The target is a transposase of the IS3/IS911 family.

Target sequence: MRIKGVRKNLTLEDRVEVVKHYLEISRDYSETAIKFEVSYQQVYQWVQKYNKFGVDGLIDRRGKRKAEDELTEVEKLKLNIKLLEAKNRRIELENAFLKKLNELEGV

Starting nanobody, numbered sequentially along the chain: QVQLQESGGGLVQAGGSLRLSCAASGSIPEDSLMGWYRQAPGKQRELVAAIFSVGLTIYANSVKGRFTISRDNAANTVYLQMNSLKPEDTAVYYCNVMQYVGPGTLEDYWGQGTQVTVSS

Predicted structure:
Amino acid sequence: MRIKGVRKNLTLEDRVEVVKHYLEISRDYSETAIKFEVSYQQVYQWVQKYNKFGVDGLIDRRGKRKAEDELTEVEKLKLNIKLLEAKNRRIELENAFLKKLNELEGV
Amino acid sequence: QVQLQESGGGLVQAGGSLRLSCAASGSIPEDSLMGWYRQAPGKQRELVAAIFSVGLTIYANSVKGRFTISRDNAANTVYLQMNSLKPEDTAVYYCNVMQYVGPGTLEDYWGQGTQVTVSS
Repeated sequence: MRIKGVRKNLTLEDRVEVVKHYLEISRDYSETAIKFEVSYQQVYQWVQKYNKFGVDGLIDRRGKRKAEDELTEVEKLKLNIKLLEAKNRRIELENAFLKKLNELEGV
Repeated sequence: QVQLQESGGGLVQAGGSLRLSCAASGSIPEDSLMGWYRQAPGKQRELVAAIFSVGLTIYANSVKGRFTISRDNAANTVYLQMNSLKPEDTAVYYCNVMQYVGPGTLEDYWGQGTQVTVSS
């Protein structure tokens, strides 16, 4: 018998926010896990599934959650764009930083 | 527009410590990059340390293990703790904030600098 304790009700939107924070802000699985009160393993797996499959990798098909199974292609695309933009924001900062360092070392 | 104000510089004997602070006017987004750079007379400005957000940090090899960067996002402030100072650390230290404001558009803000002088 399993007694339902205090458990975070994680929706697709919640998992998207976890991955967004990792990609945009943290790049640290442990920090992200602590912030969102989830396990290191969950963050790691969600990030890996997102990298491989996009938002489709974040959809929980166990128990056939109706709302997640019924997302339109447009709704999935909007979530994919959200995560791509977050990743791109961070990458643009990293590239500008590296460009600045190269310019400082120049001639 | 962000304005940056450094403080905490000064004269210190070799082996000593200083703590630099840089306060930003206005709100600094959590996803901004904050950092410290330095420039000695006759030399180019160089990276000392940078911090991306919640603890992802980068250090120049010459200061690793001696200097620690940290940030307080609520106070819009970045710090540089400088321990085991050497005469080679003598420079003007500049605070920097780089932030994303839109696709292909970044803003890069510099402070006025604070002098650090390490005597032998």

All structures and binding outcomes here are computed predictions, and none has been measured.

## Step 1: CDR1

Problem: The p.Asp31Ile, p.Leu33Asp variant and the starting nanobody are predicted to bind about equally. True or false?

Solution: False; the variant is predicted to bind better and becomes the working design. Binder Asp31 forms a salt bridge with target Arg89 but sits near the negative target Glu24. Ile31 instead nestles against target Glu24, Ile25, Arg90 and Leu93, while binder position 33 still touches target Phe97. Trading repulsion for packing plausibly helps, but the pose shifts and neither mutation is tested alone.

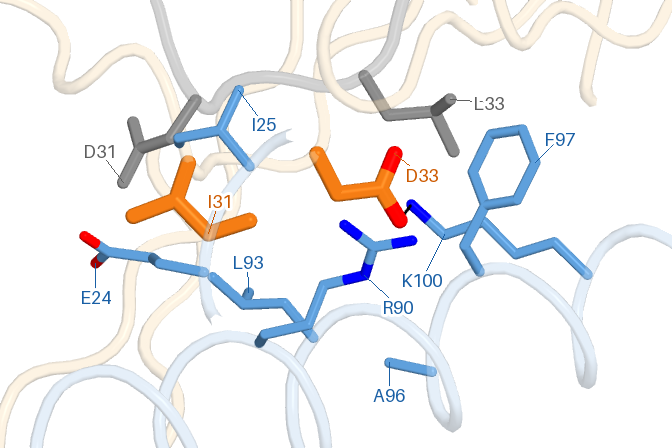
Mutations p.Asp31Ile and p.Leu33Asp, old side chains gray and new ones orange, with target residues including Glu24, Ile25, Leu93 and Phe97 in blue. Each close-up shows one of several predicted models, with close polar atoms joined by dashes; only those that persist from model to model count as bonds in the text.

## Step 2: CDR2 and CDR3

Problem: True or false: adding p.Phe52Asn, p.Tyr100Thr and p.Pro103Arg changes predicted binding very little.

Solution: False; predicted binding improves, and all three are kept. Where proline hardly reaches the target, Arg103 forms a salt bridge with target Glu85 and a backbone hydrogen bond to target Asn88. Binder Thr100 trades tyrosine's hydrogen bonds with those residues for one to the backbone of target Arg89, a residue that binder Gly102 now also bonds. Asn52 retains only target Phe97 from phenylalanine's broader footprint, so the CDR3 network seems the likelier benefit.

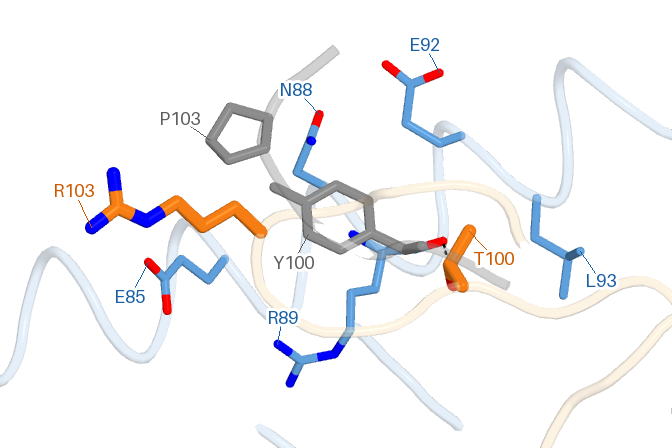
Mutations p.Tyr100Thr and p.Pro103Arg with target Glu85, Asn88 and Arg89.

## Step 3: CDR3

Problem: Is the nanobody expected to bind better with p.Thr100Leu, p.Arg103Pro and p.Leu106Phe?

Solution: No, it is expected to bind far worse. Leucine lacks the hydroxyl that bonds to the backbone of target Arg89, and proline cannot pair with target Glu85. Binder Phe106 extends beyond target Ala96 onto Glu92 and Leu93, but this packing apparently cannot repay the polar losses.

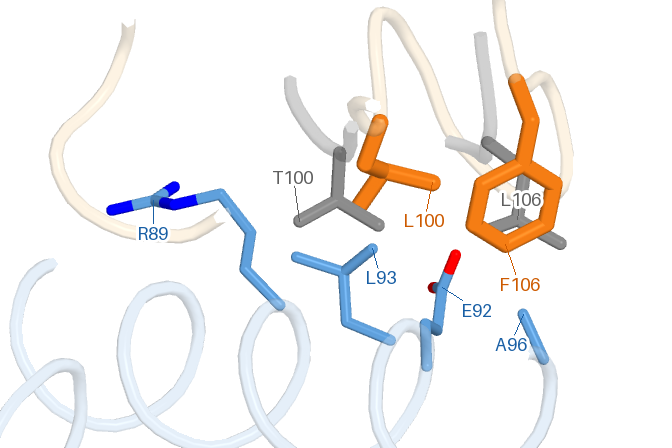
Mutations p.Thr100Leu and p.Leu106Phe with target Arg89, Glu92, Leu93 and Ala96.

## Step 4: CDR3

Problem: Briefly, what do p.Val101Ala and p.Gly104Arg do to binding?

Solution: They greatly impair it in the model. The old residues only graze the target, and the new ones make no lasting contact. Their binder neighbours Thr100 and Arg103, however, lose hydrogen bonds to target Arg89 and Asn88, which suggests that the loop's shape is disturbed.

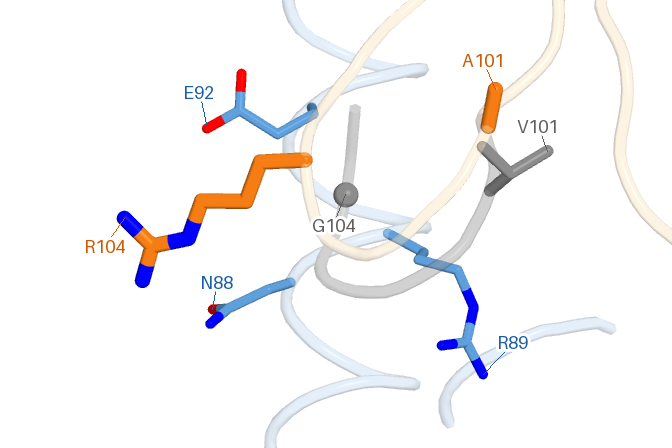
Mutations p.Gly104Arg and p.Val101Ala with target Asn88, Arg89 and Glu92.

## Step 5: CDR2

Problem: Is p.Val54Trp affinity-enhancing, affinity-reducing or affinity-neutral?

Solution: It is predicted to enhance affinity and joins the working design. Valine has no stable hold on the target, whereas tryptophan lies against target Arg90 and hydrogen-bonds to the backbone of target Ile25. This lone mutation earns the credit, probably because the indole offers reach, a flat surface and an NH donor together.

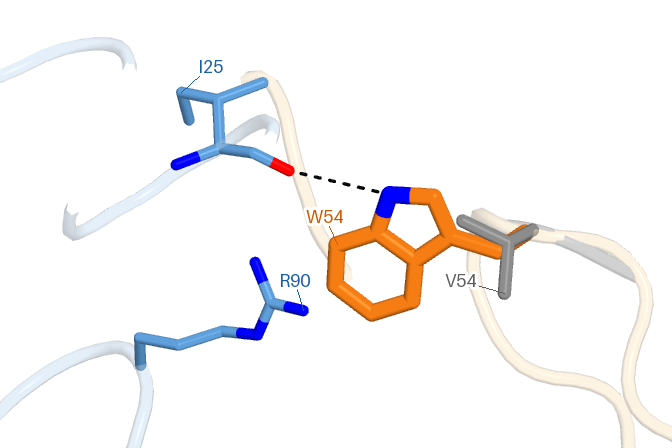
Mutation p.Val54Trp with target Ile25 and Arg90.

## Step 6: CDR2 and CDR3

Problem: If the working design acquires p.Ile58Phe and p.Gly102Arg, which way does binding move?

Solution: Sharply downward, by prediction. Phe58 keeps isoleucine's contacts with target Phe97, Lys100, Leu101 and Leu104 and adds Leu98. In CDR3, though, binder Arg102 loses glycine's backbone hydrogen bond to target Arg89, and binder Thr100 loses its own bond to that residue. The loop may need glycine's flexibility, although either mutation could be responsible.

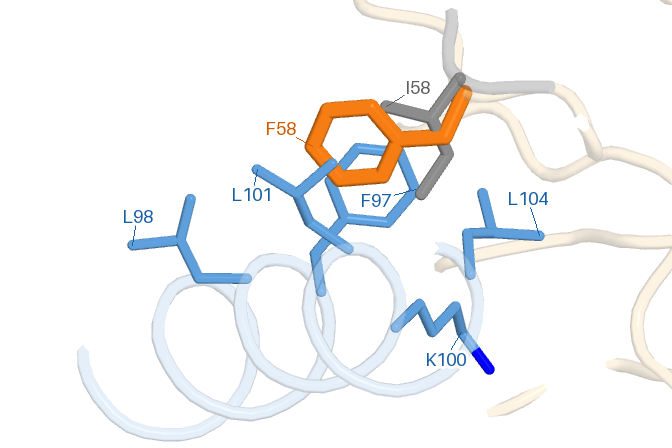
Mutation p.Ile58Phe with target Phe97, Leu98, Leu101 and Leu104.

## Step 7: CDR2

Problem: The p.Trp54Tyr, p.Ile58Glu variant and the working design are predicted to bind about equally. True or false?

Solution: False; the variant's computed binding is far worse. Tyr54 still rests on target Arg90 but misses the hydrogen bond to target Ile25. Glu58 lets go of target Lys100 and Leu104 and puts a charge against target Phe97 and Leu101, probably a poor match for that oily patch.

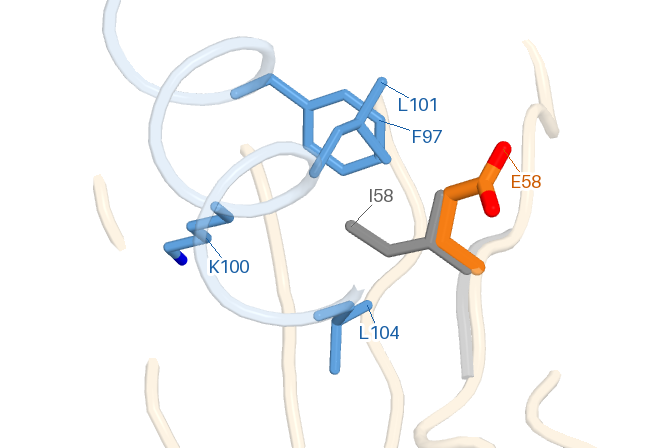
Mutation p.Ile58Glu with target Phe97, Lys100, Leu101 and Leu104.

## Step 8: CDR2

Problem: True or false: p.Ile51Pro changes predicted binding very little.

Solution: False; predicted binding deteriorates severely. Binder Ile51 only brushes target Phe97, yet the variant cannot be placed reliably on the target. Contacts do not explain this; proline may distort the backbone leading into CDR2.

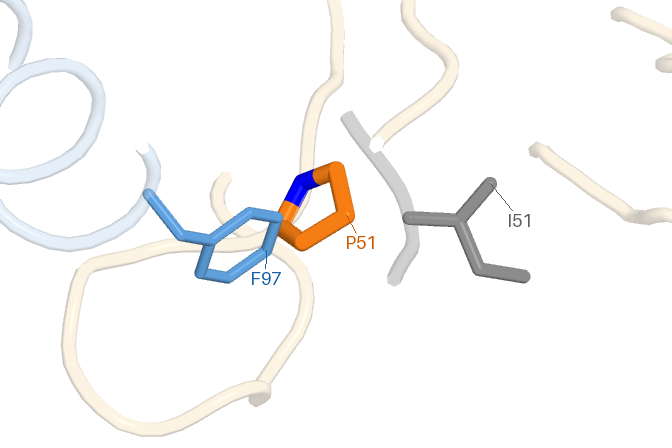
Mutation p.Ile51Pro, overlaid on the earlier pose, with target Phe97.

## Step 9: CDR3

Problem: Is binding expected to be better with p.Asn96Arg and p.Thr100Val?

Solution: No, it is expected to be far worse, and no dependable pose emerges. Valine resembles threonine in shape but lacks the hydroxyl for bonding to target Arg89. Arginine brings positive charge to a position that skims target Lys100. Either could hurt, but both explanations are conjecture.

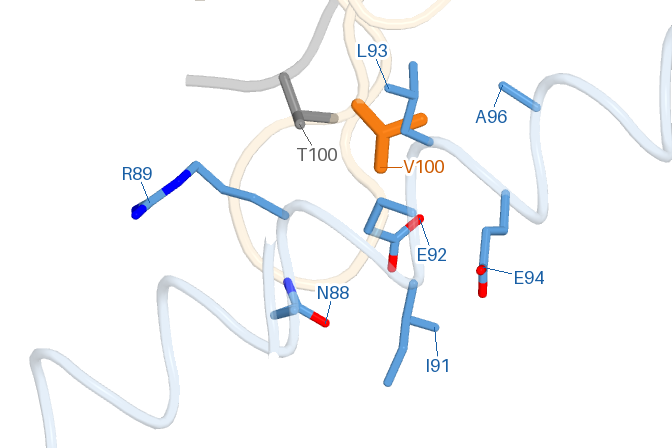
Mutation p.Thr100Val, overlaid on the earlier pose, with target Arg89, Glu92 and Leu93.

## Step 10: CDR2

Problem: In brief, how does p.Ile51Tyr affect binding?

Solution: It badly impairs predicted binding and leaves the pose uncertain. Losing isoleucine's faint touch on target Phe97 hardly accounts for that. Since proline and tyrosine both fare poorly, binder Ile51 may support the nanobody's own structure.

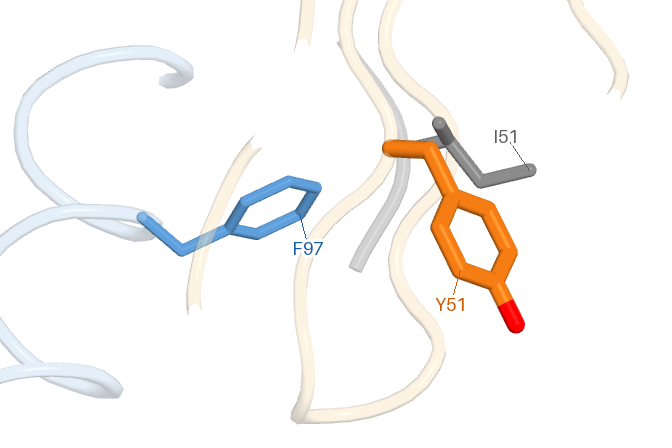
Mutation p.Ile51Tyr, overlaid on the earlier pose, with target Phe97.

## Step 11: CDR2 and CDR3

Problem: Do p.Trp54Asp, p.Ile58Tyr and p.Asn96Trp together enhance affinity, reduce it or leave it unchanged?

Solution: They greatly reduce predicted affinity, with no trustworthy pose to inspect. Aspartate presumably cannot replace tryptophan against target Ile25 and Arg90, and the two new rings may crowd the region around target Lys100. The effects cannot be separated.

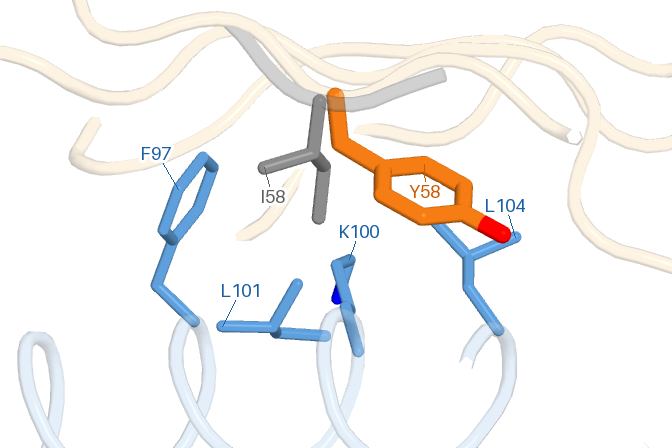
Mutation p.Ile58Tyr, overlaid on the earlier pose, with target Phe97, Lys100, Leu101 and Leu104.

## Step 12: CDR1 and CDR3

Problem: Suppose the working design takes on p.Glu30Arg, p.Ser32Asn and p.Met98Lys. Where does binding go?

Solution: Far downward, in the model. Binder position 30 still meets target Ile25, position 32 still grazes target Leu93, and Lys98 firms up a light contact with target Ala96. These local changes explain little. The damage may be indirect, since binder Asp33 leaves target Leu93 and binder Thr100 loses its hydrogen bond to target Arg89.

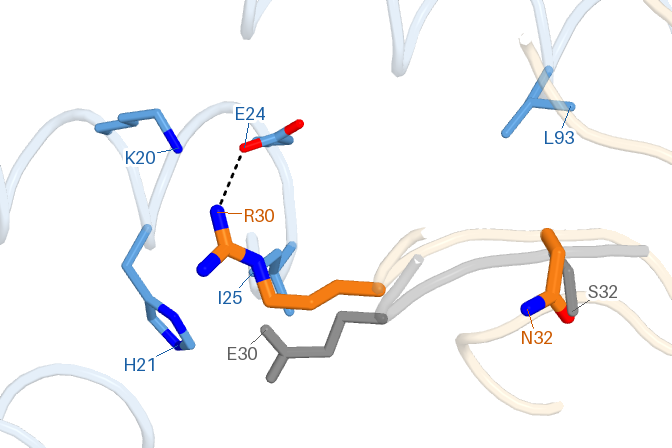
Mutations p.Glu30Arg and p.Ser32Asn with target Lys20, Glu24, Ile25 and Leu93.

## Step 13: CDR2 and CDR3

Problem: A variant with p.Leu56Trp, p.Met98Tyr and p.Leu106Phe is predicted to bind about as well as the working design. True or false?

Solution: False; it is predicted to bind worse. Trp56 spreads from target Phe97 onto Glu94 and Leu98, Tyr98 settles on target Ala96, and Phe106 exchanges that alanine for target Glu92 and Leu93. Meanwhile binder Thr100 switches its hydrogen bond from target Arg89 to Glu92. The added bulk may displace CDR3.

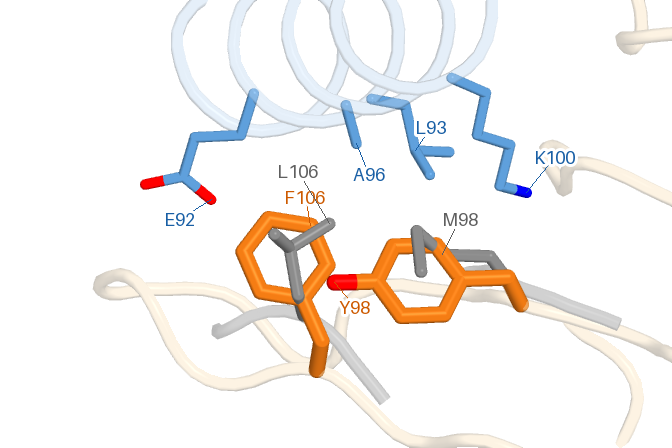
Mutations p.Leu106Phe and p.Met98Tyr with target Glu92, Leu93, Ala96 and Lys100.

## Step 14: CDR2 and CDR3

Problem: True or false: p.Asn52Thr, p.Tyr59Gly and p.Thr100Ser make little difference to predicted binding.

Solution: False; predicted binding deteriorates. Binder positions 52 and 59 touch the target much as before. Ser100 keeps a hydroxyl but directs it to target Glu92 instead of Arg89 and loses target Leu93, so threonine's methyl may help orient the side chain. Binder Trp54 and Gly102 also lose their hydrogen bonds, and any of the mutations could contribute.

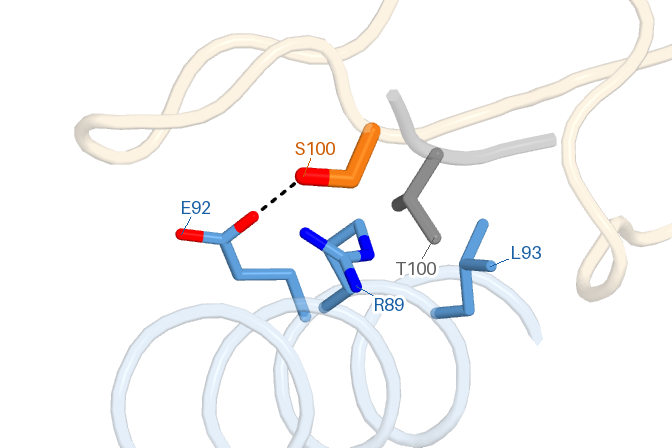
Mutation p.Thr100Ser with target Arg89, Glu92 and Leu93.

## Step 15: CDR3

Problem: Does the modelled nanobody bind better with p.Asn96Asp and p.Gln99Asp?

Solution: No, modelled binding is far worse. Asp96 turns a marginal contact with target Lys100 into a salt bridge, and binder position 99 still just skims target Leu93. Farther away, binder Trp54 loses its hydrogen bond to target Ile25. That loss, or the cost of partly burying new charge, may outweigh the bridge.

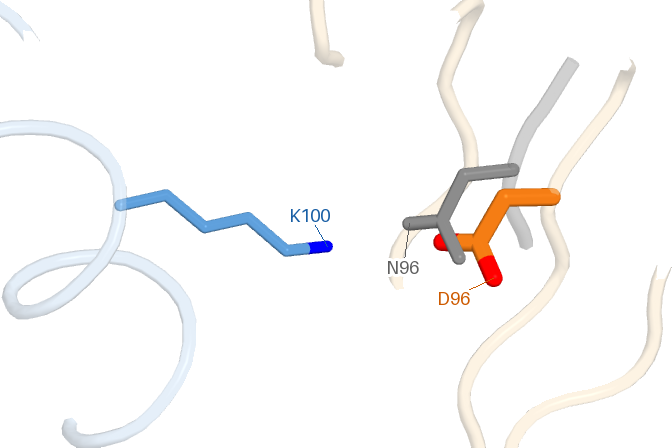
Mutation p.Asn96Asp with target Lys100.

## Step 16: CDR3

Problem: How would you classify p.Met98Ser: affinity-enhancing, affinity-reducing or affinity-neutral?

Solution: About neutral, by prediction, and the working design keeps Met98. Methionine's glancing contacts with target Leu93, Ala96 and Lys100 give way to a serine hydrogen bond with that lysine. The bond may offer little that water does not already supply.

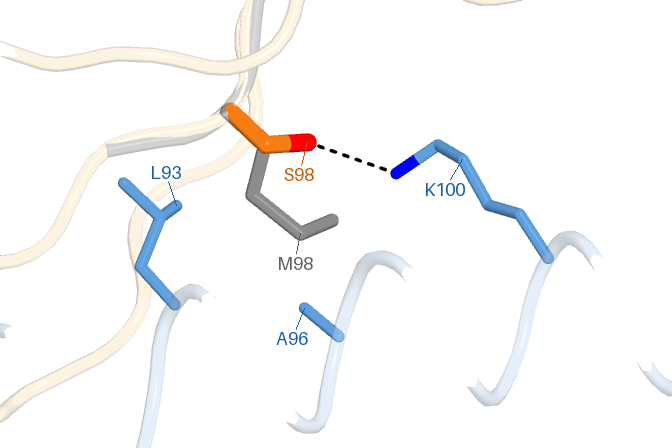
Mutation p.Met98Ser with target Leu93, Ala96 and Lys100.

## Step 17: CDR2

Problem: If the working design acquires p.Ile58Arg, in which direction does binding move?

Solution: Steeply downward, the prediction says, and no convincing pose remains. Binder Ile58 fits against target Phe97, Lys100, Leu101 and Leu104. A long, positive side chain probably suits neither the hydrophobic surface nor the lysine.

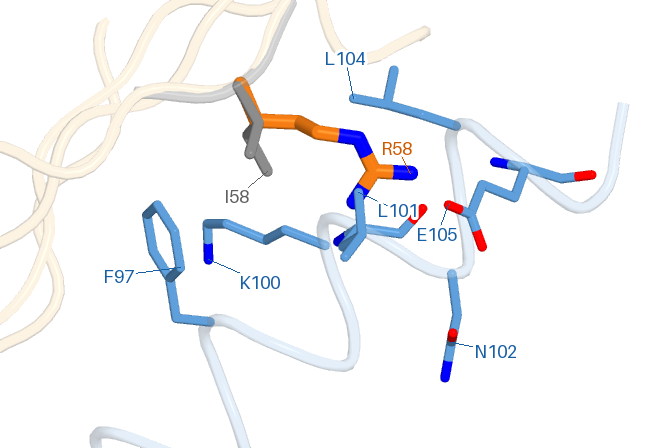
Mutation p.Ile58Arg, overlaid on the earlier pose, with target Phe97, Lys100, Leu101 and Leu104.

## Step 18: CDR3

Problem: Imagine adding p.Asn96Thr and p.Gly104Ser. Does binding rise, fall or stay flat?

Solution: It is predicted to fall a long way. Both positions go from faint contact to nothing steady, and the pose shifts: binder Ile31 leaves target Glu24 and Arg90, and binder Asp33 leaves target Leu93. As in step 4, losing Gly104 may reshape CDR3, though it is never replaced alone.

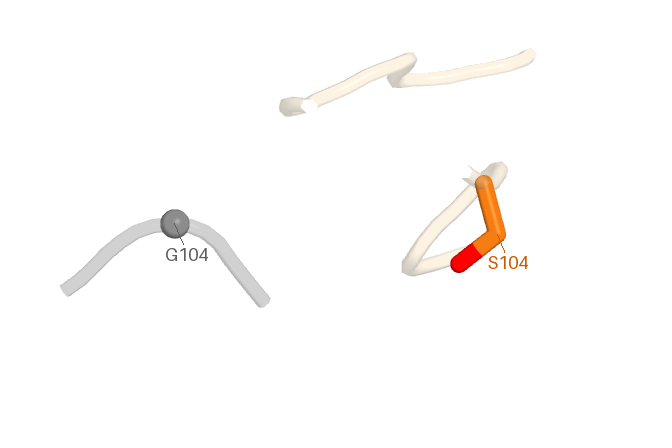
Mutation p.Gly104Ser, with the old binder overlaid on the new pose and no target residue close enough to draw.

## What this target wants from a binder

The best design is the one from step 5, predicted to bind far better than the start, with a confidently modelled interface. It carries p.Asp31Ile, p.Leu33Asp, p.Phe52Asn, p.Val54Trp, p.Tyr100Thr and p.Pro103Arg.

Final sequence: QVQLQESGGGLVQAGGSLRLSCAASGSIPEISDMGWYRQAPGKQRELVAAINSWGLTIYANSVKGRFTISRDNAANTVYLQMNSLKPEDTAVYYCNVMQTVGRGTLEDYWGQGTQVTVSS

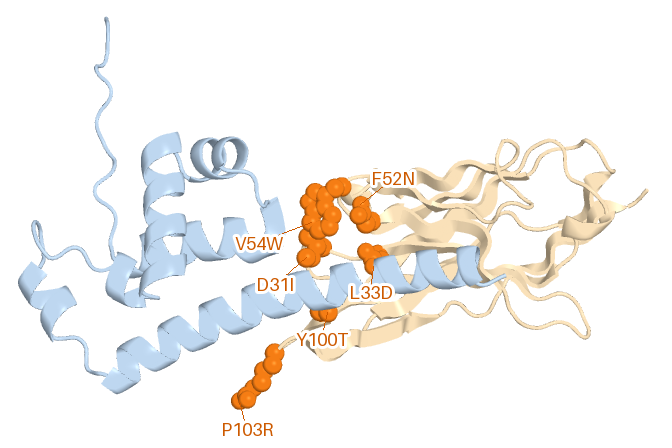
The whole final complex, target pale blue and binder pale orange, with side chains that differ from the start as orange spheres.

The predictions favor a binder that holds three neighbouring patches. Around target Ile25 and Arg90, they favor hydrophobic Ile31 and a large hydrogen-bonding ring in Trp54, the only gain traced to a single mutation. Along target Phe97, Leu101 and Leu104, they favor aliphatic packing from Ile58, with binder Asp33, Leu47, Ala50, Asn52 and Leu56 also covering that stretch. At target Glu85, Asn88 and Arg89, they favor a polar CDR3 network: the small, branched, hydroxyl-bearing Thr100, the backbone of Gly102 and the positive Arg103.

They disfavor charge at binder position 58, proline or tyrosine at 51, and combinations that replace Asn96, Gly102 or Gly104. Residues that hardly meet the target can still matter, and extra aromatic packing or a new salt bridge brings no predicted gain in variants where Trp54 or Thr100 loses its hydrogen bond to the target's backbone.